Nanobody substitutions against a mycobacterial DUF3060 domain-containing protein

Target sequence: MNYGSMGTTTNLDCATGKSLNVAGSDNTLTVTGSCSTVNIGGTNNKITLDKVEKRITVLGMNNTITYKDGDPKVDNLGSDNTINKGS

Starting nanobody (VHH) sequence: QVQLQESGGGLVQAGGSLRLSCAASGSVYRILIMGWYRQAPGKQRELLASIDSNGRRLYADSVKDRFTISRDNAKNTVYLQINSLKPEDTAVYYCNSEHSDGGHNGYFYWGQGTQVTVSS

Computed backbone of the complex, before any changes:
Amino acid sequence: MNYGSMGTTTNLDCATGKSLNVAGSDNTLTVTGSCSTVNIGGTNNKITLDKVEKRITVLGMNNTITYKDGDPKVDNLGSDNTINKGS
Amino acid sequence: QVQLQESGGGLVQAGGSLRLSCAASGSVYRILIMGWYRQAPGKQRELLASIDSNGRRLYADSVKDRFTISRDNAKNTVYLQINSLKPEDTAVYYCNSEHSDGGHNGYFYWGQGTQVTVSS
């Protein structure tokens, strides 16, 4: 599942184990379901995920990622990104 | 399909400068962001600078006094001026771009990288 835009607010659904790529900037995304791998690029995205199973990779800058469940490997390759497990 | 071609790397003495270039070609619909990363041996790839479609430039704190990103939209080309180079800047420098397909689908592309080697 590939999402890329500028300045959007939307809901996405990984269903059962889809992978997610997010490109662009200033997006606010609420992601339901169980994601397998998640790749976040761009700048100033705010992303809340229900569950991530395998991996989160964050590129770009000033992204805020919160996942409620899962124990993925977390790779932060960008700058000033925040990746937390929580509600 | 998009191809990124980097150029401008090489061997330079400490204190020197280089200008890196990255041109995007192929089926380019809309570029959302272009950026530069680097990866030193044994280290993780790290973001250096980015410029988005609105012209917003962002820099990692470690390089913001020495590196400048710019772009030429007519040529789909991004540049990185890297000044006051130190041996610690030795790495492969990668161009990255994020594109839209005209809808809400987004895609990432990477260049093959260009080596920058800074001798002491």
């Amino acid at each position: 599942m590939n999402y890329g835009s500028m300045g959007t607010t939307t809901n996405l659904d990984c269903a059962t184990g889809k992978s997610l790529n997010v490109a662009g900037s200033d997006n606010t995304l609420t992601v339901t379901g169980s994601c397998s791998t998640v790749n976040i690029g761009g700048t100033n995205n705010k992303i809340t995920l229900d569950k991530v199973e395998k991996r989160i990779t964050v590129l770009g800058m000033n992204n805020t990622i919160t996942y409620k469940d899962g124990d993925p490997k977390v790779d932060n390759l960008g700058s000033d990104n925040t990746i937390n497990k929580g509600s | 399909q998009v191809q990124l071609q980097e150029s401008g790397g090489g061997l330079v003495q400490a204190g020197g400068s280089l200008r890196l270039s990255c041109a995007a070609s192929g089926s380019v619909y809309r570029i959302l962001i272009m950026g530069w990363y680097r990866q030193a041996p044994g280290k993780q790839r790290e973001l250096l600078a980015s410029i988005d479609s609105n012209g917003r430039r962002l820099y990692a704190d470690s390089v913001k006094d020495r590196f400048t990103i710019s772009r030429d939209n007519a040529k789909n080309t991004v540049y990185l001026q890297i000044n006051s180079l130190k041996p610690e800047d030795t790495a492969v420098y990668y161009c990255n771009s994020e594109h839209s397909d005209g809808g809400h689908n987004g895609y990432f592309y990477w260049g093959q990288g260009t080596q920058v080697t800074v001798s002491s």

The site on this Mycobacterium protein, whose sequence here may be a single domain, comprised strand residues N2–M6, N21–A23, I40, D75 and N76, and loop residues G24–D26, G41–N44, L59–N62 and L77–D80. Numbering ran sequentially along each chain, without an antibody scheme. All structures and effects on binding were computed, not measured. Each step made two substitutions in the binder and was compared with the working design, the best up to that point.

Step 1 changed Y to R at position 59 (CDR2) and H to L at position 104 (CDR3), leaving the modelled interface about as good as before. Either residue at 59 only grazed target M61. Leucine lost the histidine's hydrogen bond to target S5 but still packed on target Y3 and made a backbone hydrogen bond with target G4, suggesting that the S5 bond was dispensable. Neither substitution was kept.

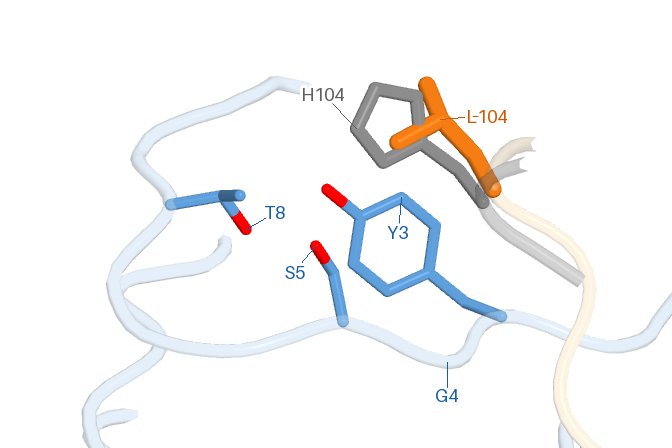
H to L at position 104 near target Y3, G4 and S5, with the old side chain gray, the new one orange and target residues blue. Throughout, dashed lines are the polar contacts of just the one model drawn; the description keeps to bonds found in a majority of the models.

Step 2 combined S to R at position 53 (CDR2) with N to Q at position 105 (CDR3), and the calculation was essentially indifferent. The longer arginine packed on target M6, while glutamine stayed marginal to target N2–G4. Possibly offsetting the gain, binder Y107 left target N2 and binder D52 approached the like-charged target D26. The working design stood.

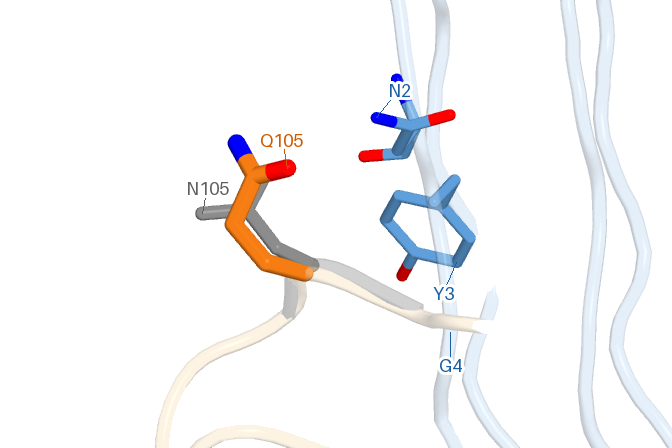
N to Q at position 105 beside target N2, Y3 and G4.

Step 3, E to L at position 98 and H to Q at position 104, both in CDR3, was strongly disfavored by the calculation. Glutamate had hydrogen-bonded to the backbone of target G24 and G42, which a leucine side chain cannot do. The binder shifted, bringing its L98 to target N21 and its Q104 to target M1 and K18. Loss of the glutamate anchor was a plausible cause.

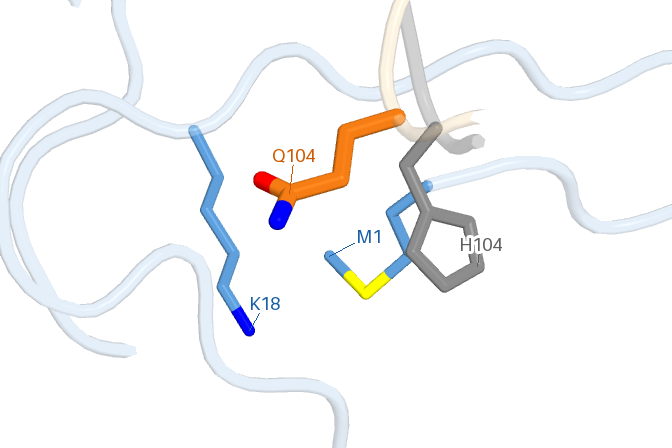
H to Q at position 104 near target M1 and K18, with the old binder laid onto the new pose.

Step 4 made two CDR2 substitutions, D to L at position 52 and R to I at position 56. The modelled interface deteriorated sharply, and no reliable complex was predicted. Aspartate had rested against target M6, and arginine had formed a salt bridge with target D26. Isoleucine could not replace that charge pair, although either substitution might have been responsible.

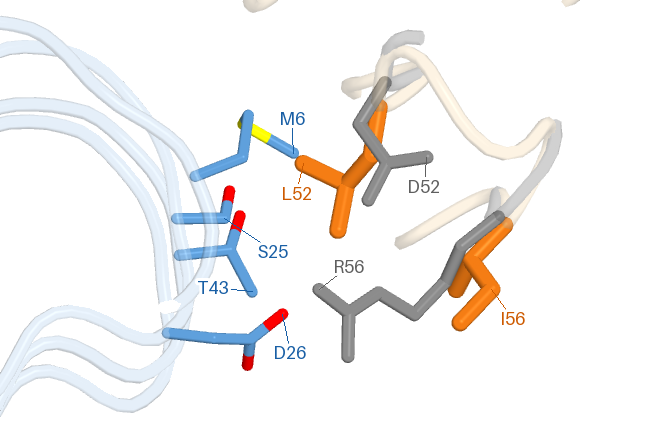
D to L at position 52 and R to I at position 56, laid onto the earlier pose near target M6, S25 and D26.

Step 5 introduced S to Y at position 100 and H to Y at position 104, a CDR3 pair expected to reduce affinity. Position 100 remained peripheral to target G4. Binder Y104 kept the backbone bond to G4 and packed on target Y3 and S5, but lost the S5 hydrogen bond. That loss had been tolerated in step 1, so the contacts offered no clear explanation.

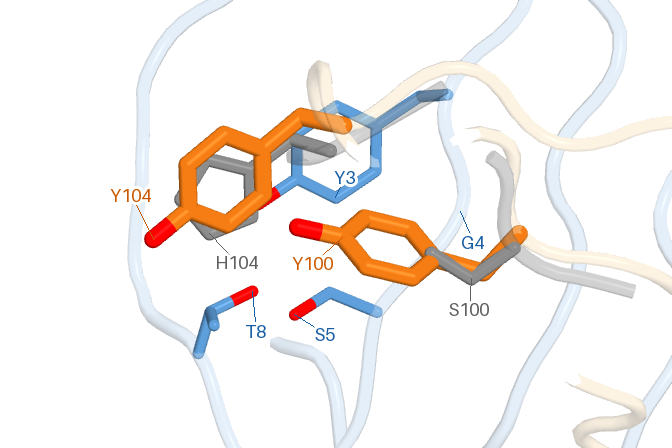
H to Y at position 104 and S to Y at position 100 beside target Y3, G4 and S5.

In step 6, I to K at position 33 (CDR1) and G to Q at position 106 (CDR3) were heavily disfavored, and the calculation could not place the binder with confidence. Isoleucine had lain against target G24 and G42, where lysine may have buried an unpaired charge. Glutamine may also have crowded the space near target N2–G4 and A23.

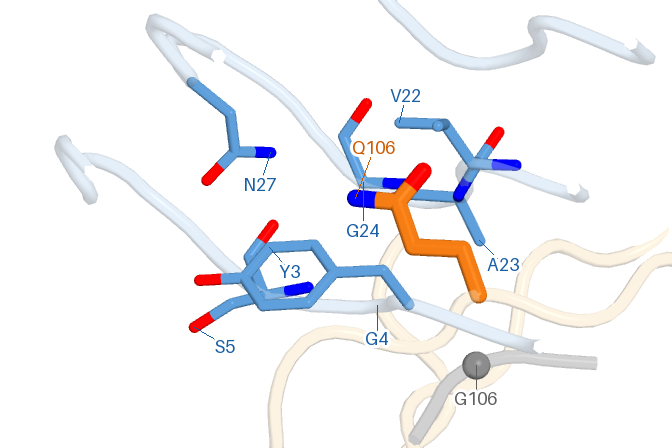
G to Q at position 106, laid onto the earlier pose near target Y3, G4 and A23.

With step 7, D to I at position 52 and H to T at position 99 (CDR3), the modelled interface improved. Isoleucine packed on target S25 and T43 in place of the aspartate's contact with M6, and removed a negative charge near target D26. Position 99 had no lasting contact either way, making isoleucine the likelier, though unproven, contributor. Both substitutions entered the working design.

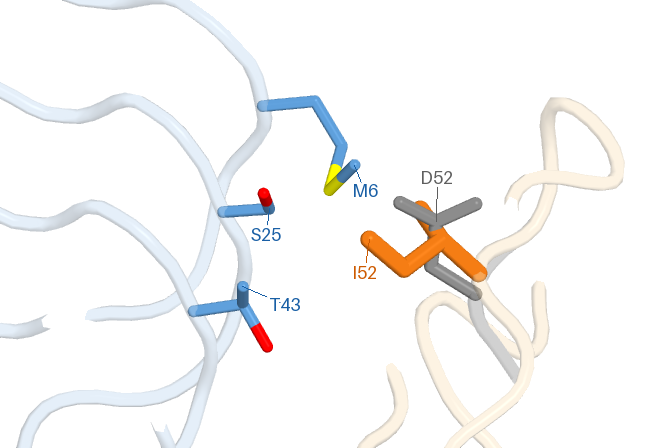
D to I at position 52 among target M6, S25 and T43.

Step 8 paired L to F at position 32 (CDR1) with L to N at position 58 (CDR2), and the modelled interface deteriorated. Phenylalanine covered the same target residues as leucine, G4–M6 and G24, so its bulk reached nothing new. Asparagine kept target M61 but lost T43, and binder H104 lost its bond to target S5. The cost could not be assigned to one position.

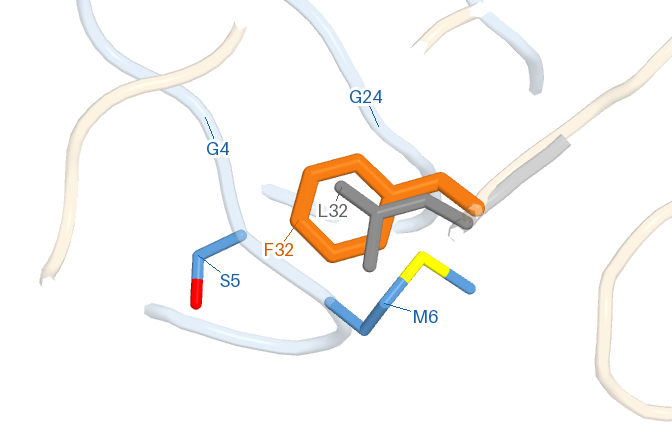
L to F at position 32 against target G4, S5, M6 and G24.

Step 9, I to L at position 52 with Y to D at position 107 (CDR3), was expected to reduce affinity greatly and gave no dependable binding geometry. Aspartate removed the ring that had packed on target N2. Leucine, branching farther from the backbone than isoleucine, may also have fitted poorly against target S25 and T43.

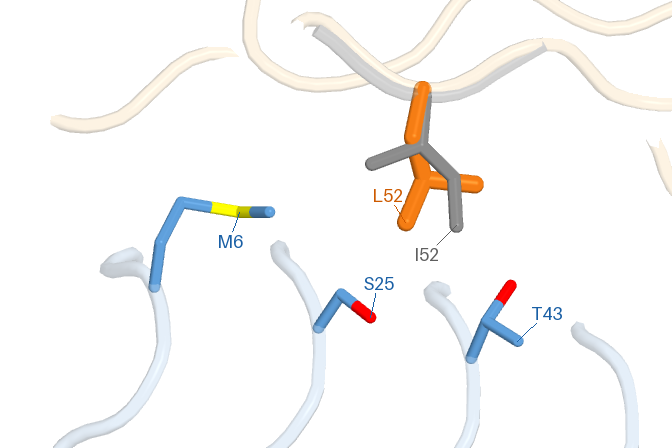
I to L at position 52, laid onto the earlier pose near target M6, S25 and T43.

Step 10 changed I to L at position 33 and H to G at position 104, and was favored by the calculation. Leucine retained target G42 but not G24. Glycine gave up the side-chain contacts with target Y3 and S5 yet preserved the backbone bond to G4, apparently the important interaction there. Binder L32 regained target A23 and binder W110 regained target L59, hinting at better overall seating. Both substitutions were carried forward.

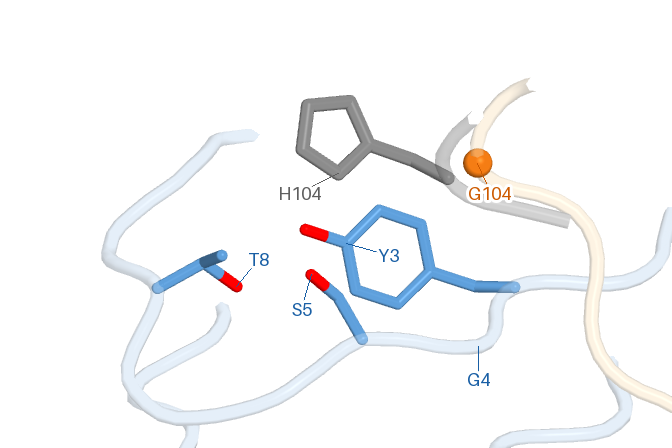
H to G at position 104 beside target Y3, G4 and S5.

In step 11, R to K at position 56 and Y to N at position 107 made the modelled interface deteriorate markedly. Despite its positive charge, lysine did not maintain the salt bridge to target D26, perhaps lacking arginine's reach and broad hydrogen-bonding head. Asparagine only brushed target N2 and A23, where tyrosine had packed on N2.

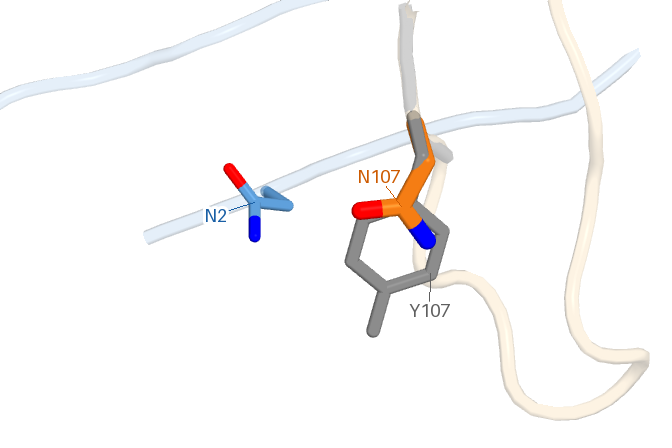
Y to N at position 107 next to target N2.

Step 12, L to E at position 58 and G to Y at position 103 (CDR3), was expected to enhance affinity. Glutamate kept target M61 and released T43, which now hydrogen-bonded to binder R56, while binder I52 packed on target S25. Glutamate may have helped orient the nearby arginine. Tyrosine made no persistent target contact, so any contribution was probably indirect. The pair joined the working design.

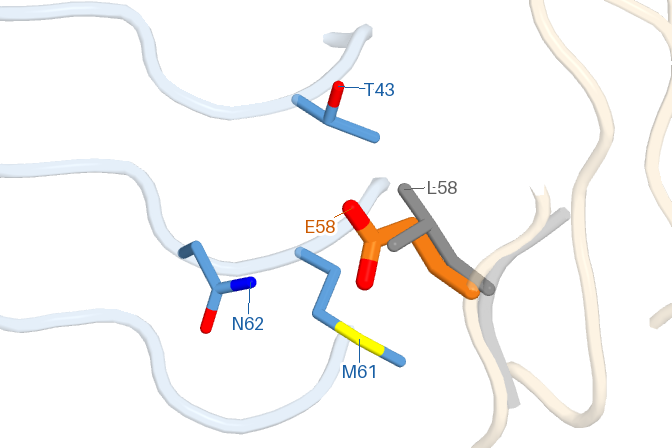
L to E at position 58 near target T43, M61 and N62.

Step 13 brought G to M at position 104 together with Y to N at position 107, which the calculation strongly disfavored. Methionine kept the backbone bond to target G4 and added packing on Y3. Asparagine again failed to pack on target N2, and the parallel with step 11 pointed toward the missing tyrosine.

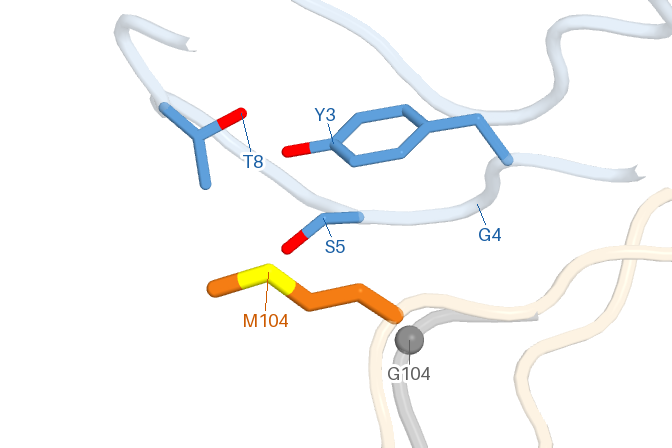
G to M at position 104 beside target Y3, G4 and S5.

Step 14 changed L to Y at position 32 and Y to F at position 59, with reduced affinity expected. Binder Y32 hydrogen-bonded to the backbone of target G4 and reached S5 but lost A23, and binder I52 left target S25. Position 59 stayed at the fringe of target M61. As in step 8, a ring at 32 may have fitted less well than leucine.

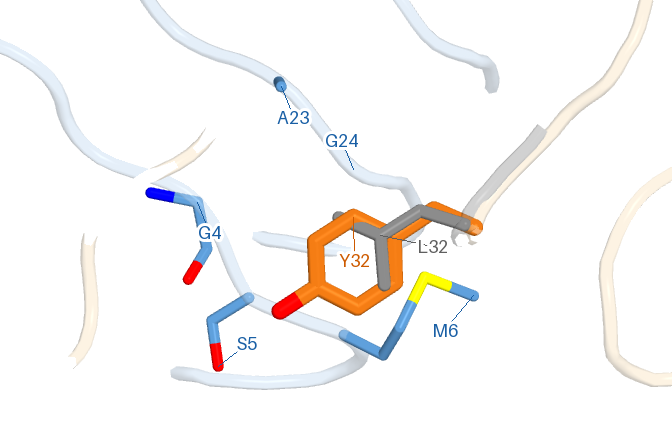
L to Y at position 32 against target G4–M6, A23 and G24.

Under step 15, L to K at position 32 and G to H at position 104, the modelled interface deteriorated severely, leaving no trustworthy placement. Earlier working designs had accommodated histidine at 104. Suspicion therefore fell on lysine, which put a charge where leucine had packed on the uncharged target G4, M6, A23 and G24.

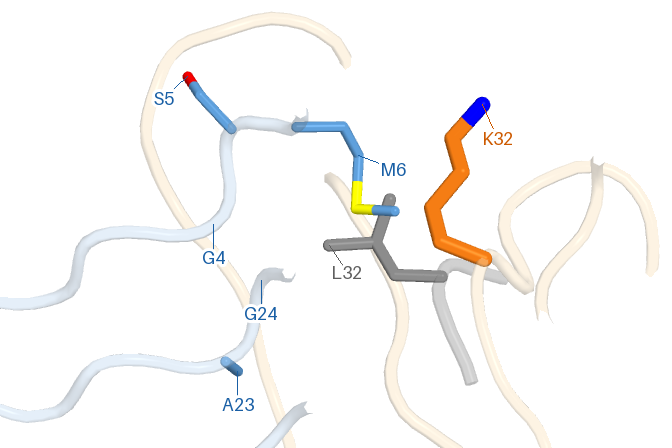
L to K at position 32 near target G4, M6, A23 and G24.

Step 16 combined Y to D at position 59 with Y to I at position 107 and was expected to reduce affinity substantially. Aspartate remained marginal to target M61, and binder E58 gained a hydrogen bond to target N62. Isoleucine lost contact with target N2, suggesting that hydrophobicity alone could not replace the tyrosine.

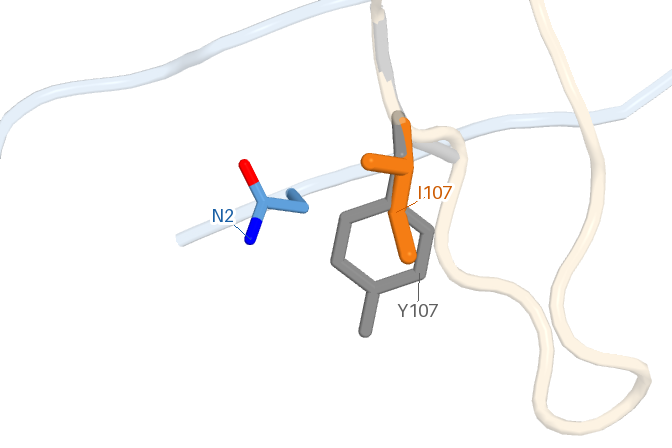
Y to I at position 107 next to target N2.

Step 17, S to H at position 100 and F to L at position 108 (CDR3), was sharply disfavored, with no credible complex computed. Serine had merely skirted target G4, whereas phenylalanine had spanned target V22, A23, G41 and L59. The smaller leucine may have left that surface poorly covered, though histidine could also have interfered.

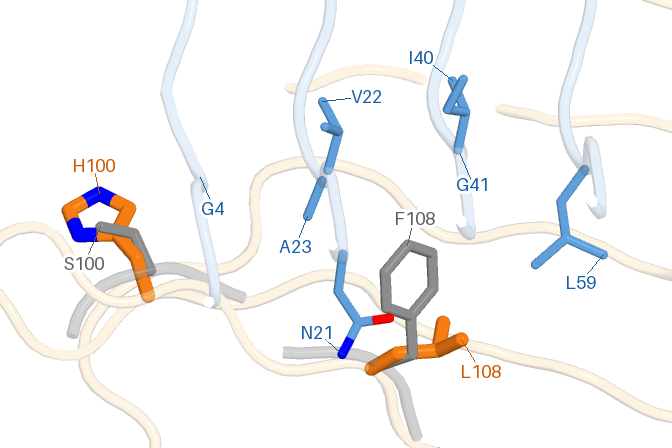
F to L at position 108 and S to H at position 100, laid onto the earlier pose near target G4, V22, A23, G41 and L59.

In step 18, L to K at position 32 and E to L at position 98 were expected to reduce affinity drastically, and the binder's position became uncertain. The pair replaced nonpolar packing around target M6 and A23 with a charge and removed the hydrogen bonds to target G24 and G42. Each substitution had already appeared in a strongly disfavored variant.

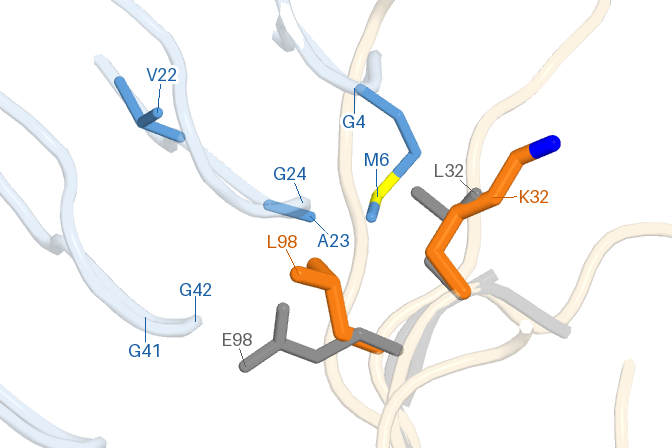
E to L at position 98 and L to K at position 32, laid onto the earlier pose near target M6, A23, G24 and G42.

Step 19 changed N to D at position 105 and F to Y at position 108, and the modelled interface deteriorated greatly. Binder Y108 hydrogen-bonded to the backbone of target V22 and G41 but lost target L59, as did binder Y37. Binder D105 packed on target N2 while binder Y107 lost it. The new hydrogen bonds seemingly did not repay the disturbed packing.

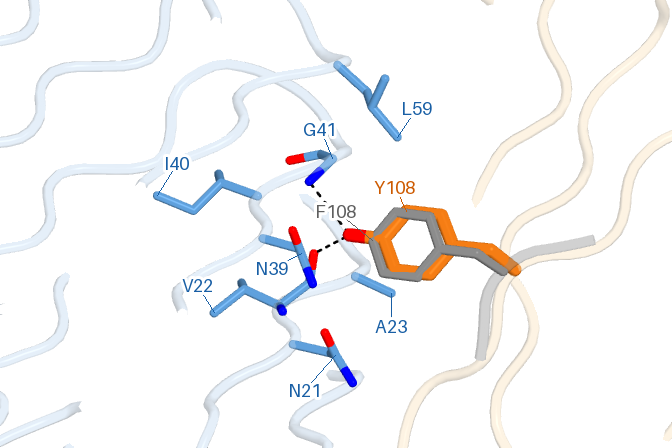
F to Y at position 108 among target V22, A23, G41 and L59.

The best design came from step 12 and carried L33, I52, E58, T99, Y103 and G104 as its substitutions. Its interface was confidently predicted, and the calculation favored it far above the start.

Final sequence: QVQLQESGGGLVQAGGSLRLSCAASGSVYRILLMGWYRQAPGKQRELLASIISNGRREYADSVKDRFTISRDNAKNTVYLQINSLKPEDTAVYYCNSETSDGYGNGYFYWGQGTQVTVSS

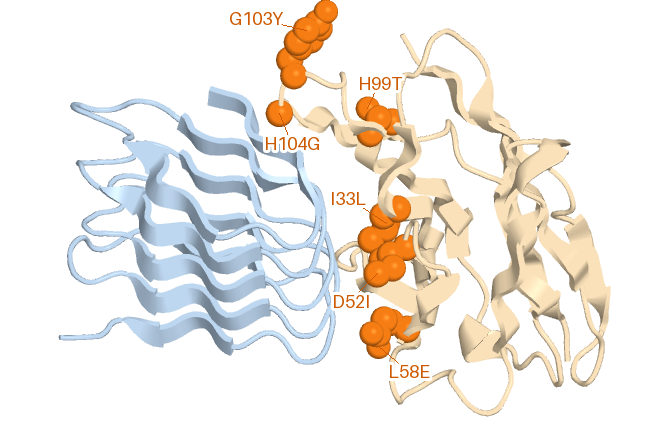
The final complex, with the target pale blue, the binder pale orange and side chains that differ from the start as orange spheres.

The predictions favored close nonpolar packing on this glycine-rich face, held by a few polar anchors, though paired substitutions left individual roles inferred. In the binder, leucine suited position 32 against target M6 and A23, leucine 33 against G42, isoleucine 52 against M6 and S25, tyrosine 107 against N2, and phenylalanine 108 against V22, A23, G41 and L59. The anchors were binder E98, bonding to the target backbone at G24 and G42, and binder R56, pairing with target D26 and T43. Glutamate suited position 58 beside target M61, and glycine sufficed at 104 for the backbone bond to target G4. Binder framework residues Y37, Q44, L47 and W110, never varied, covered target L59–M61, L77 and G78.

The calculation disfavored variants with lysine at binder position 32 or 33, a ring at 32, leucine at 52, glutamine at 106, a bulky residue at 100, or any tested replacement of R56, E98, Y107 or F108. Added hydrogen bonds gave no predicted advantage when established packing was lost with them.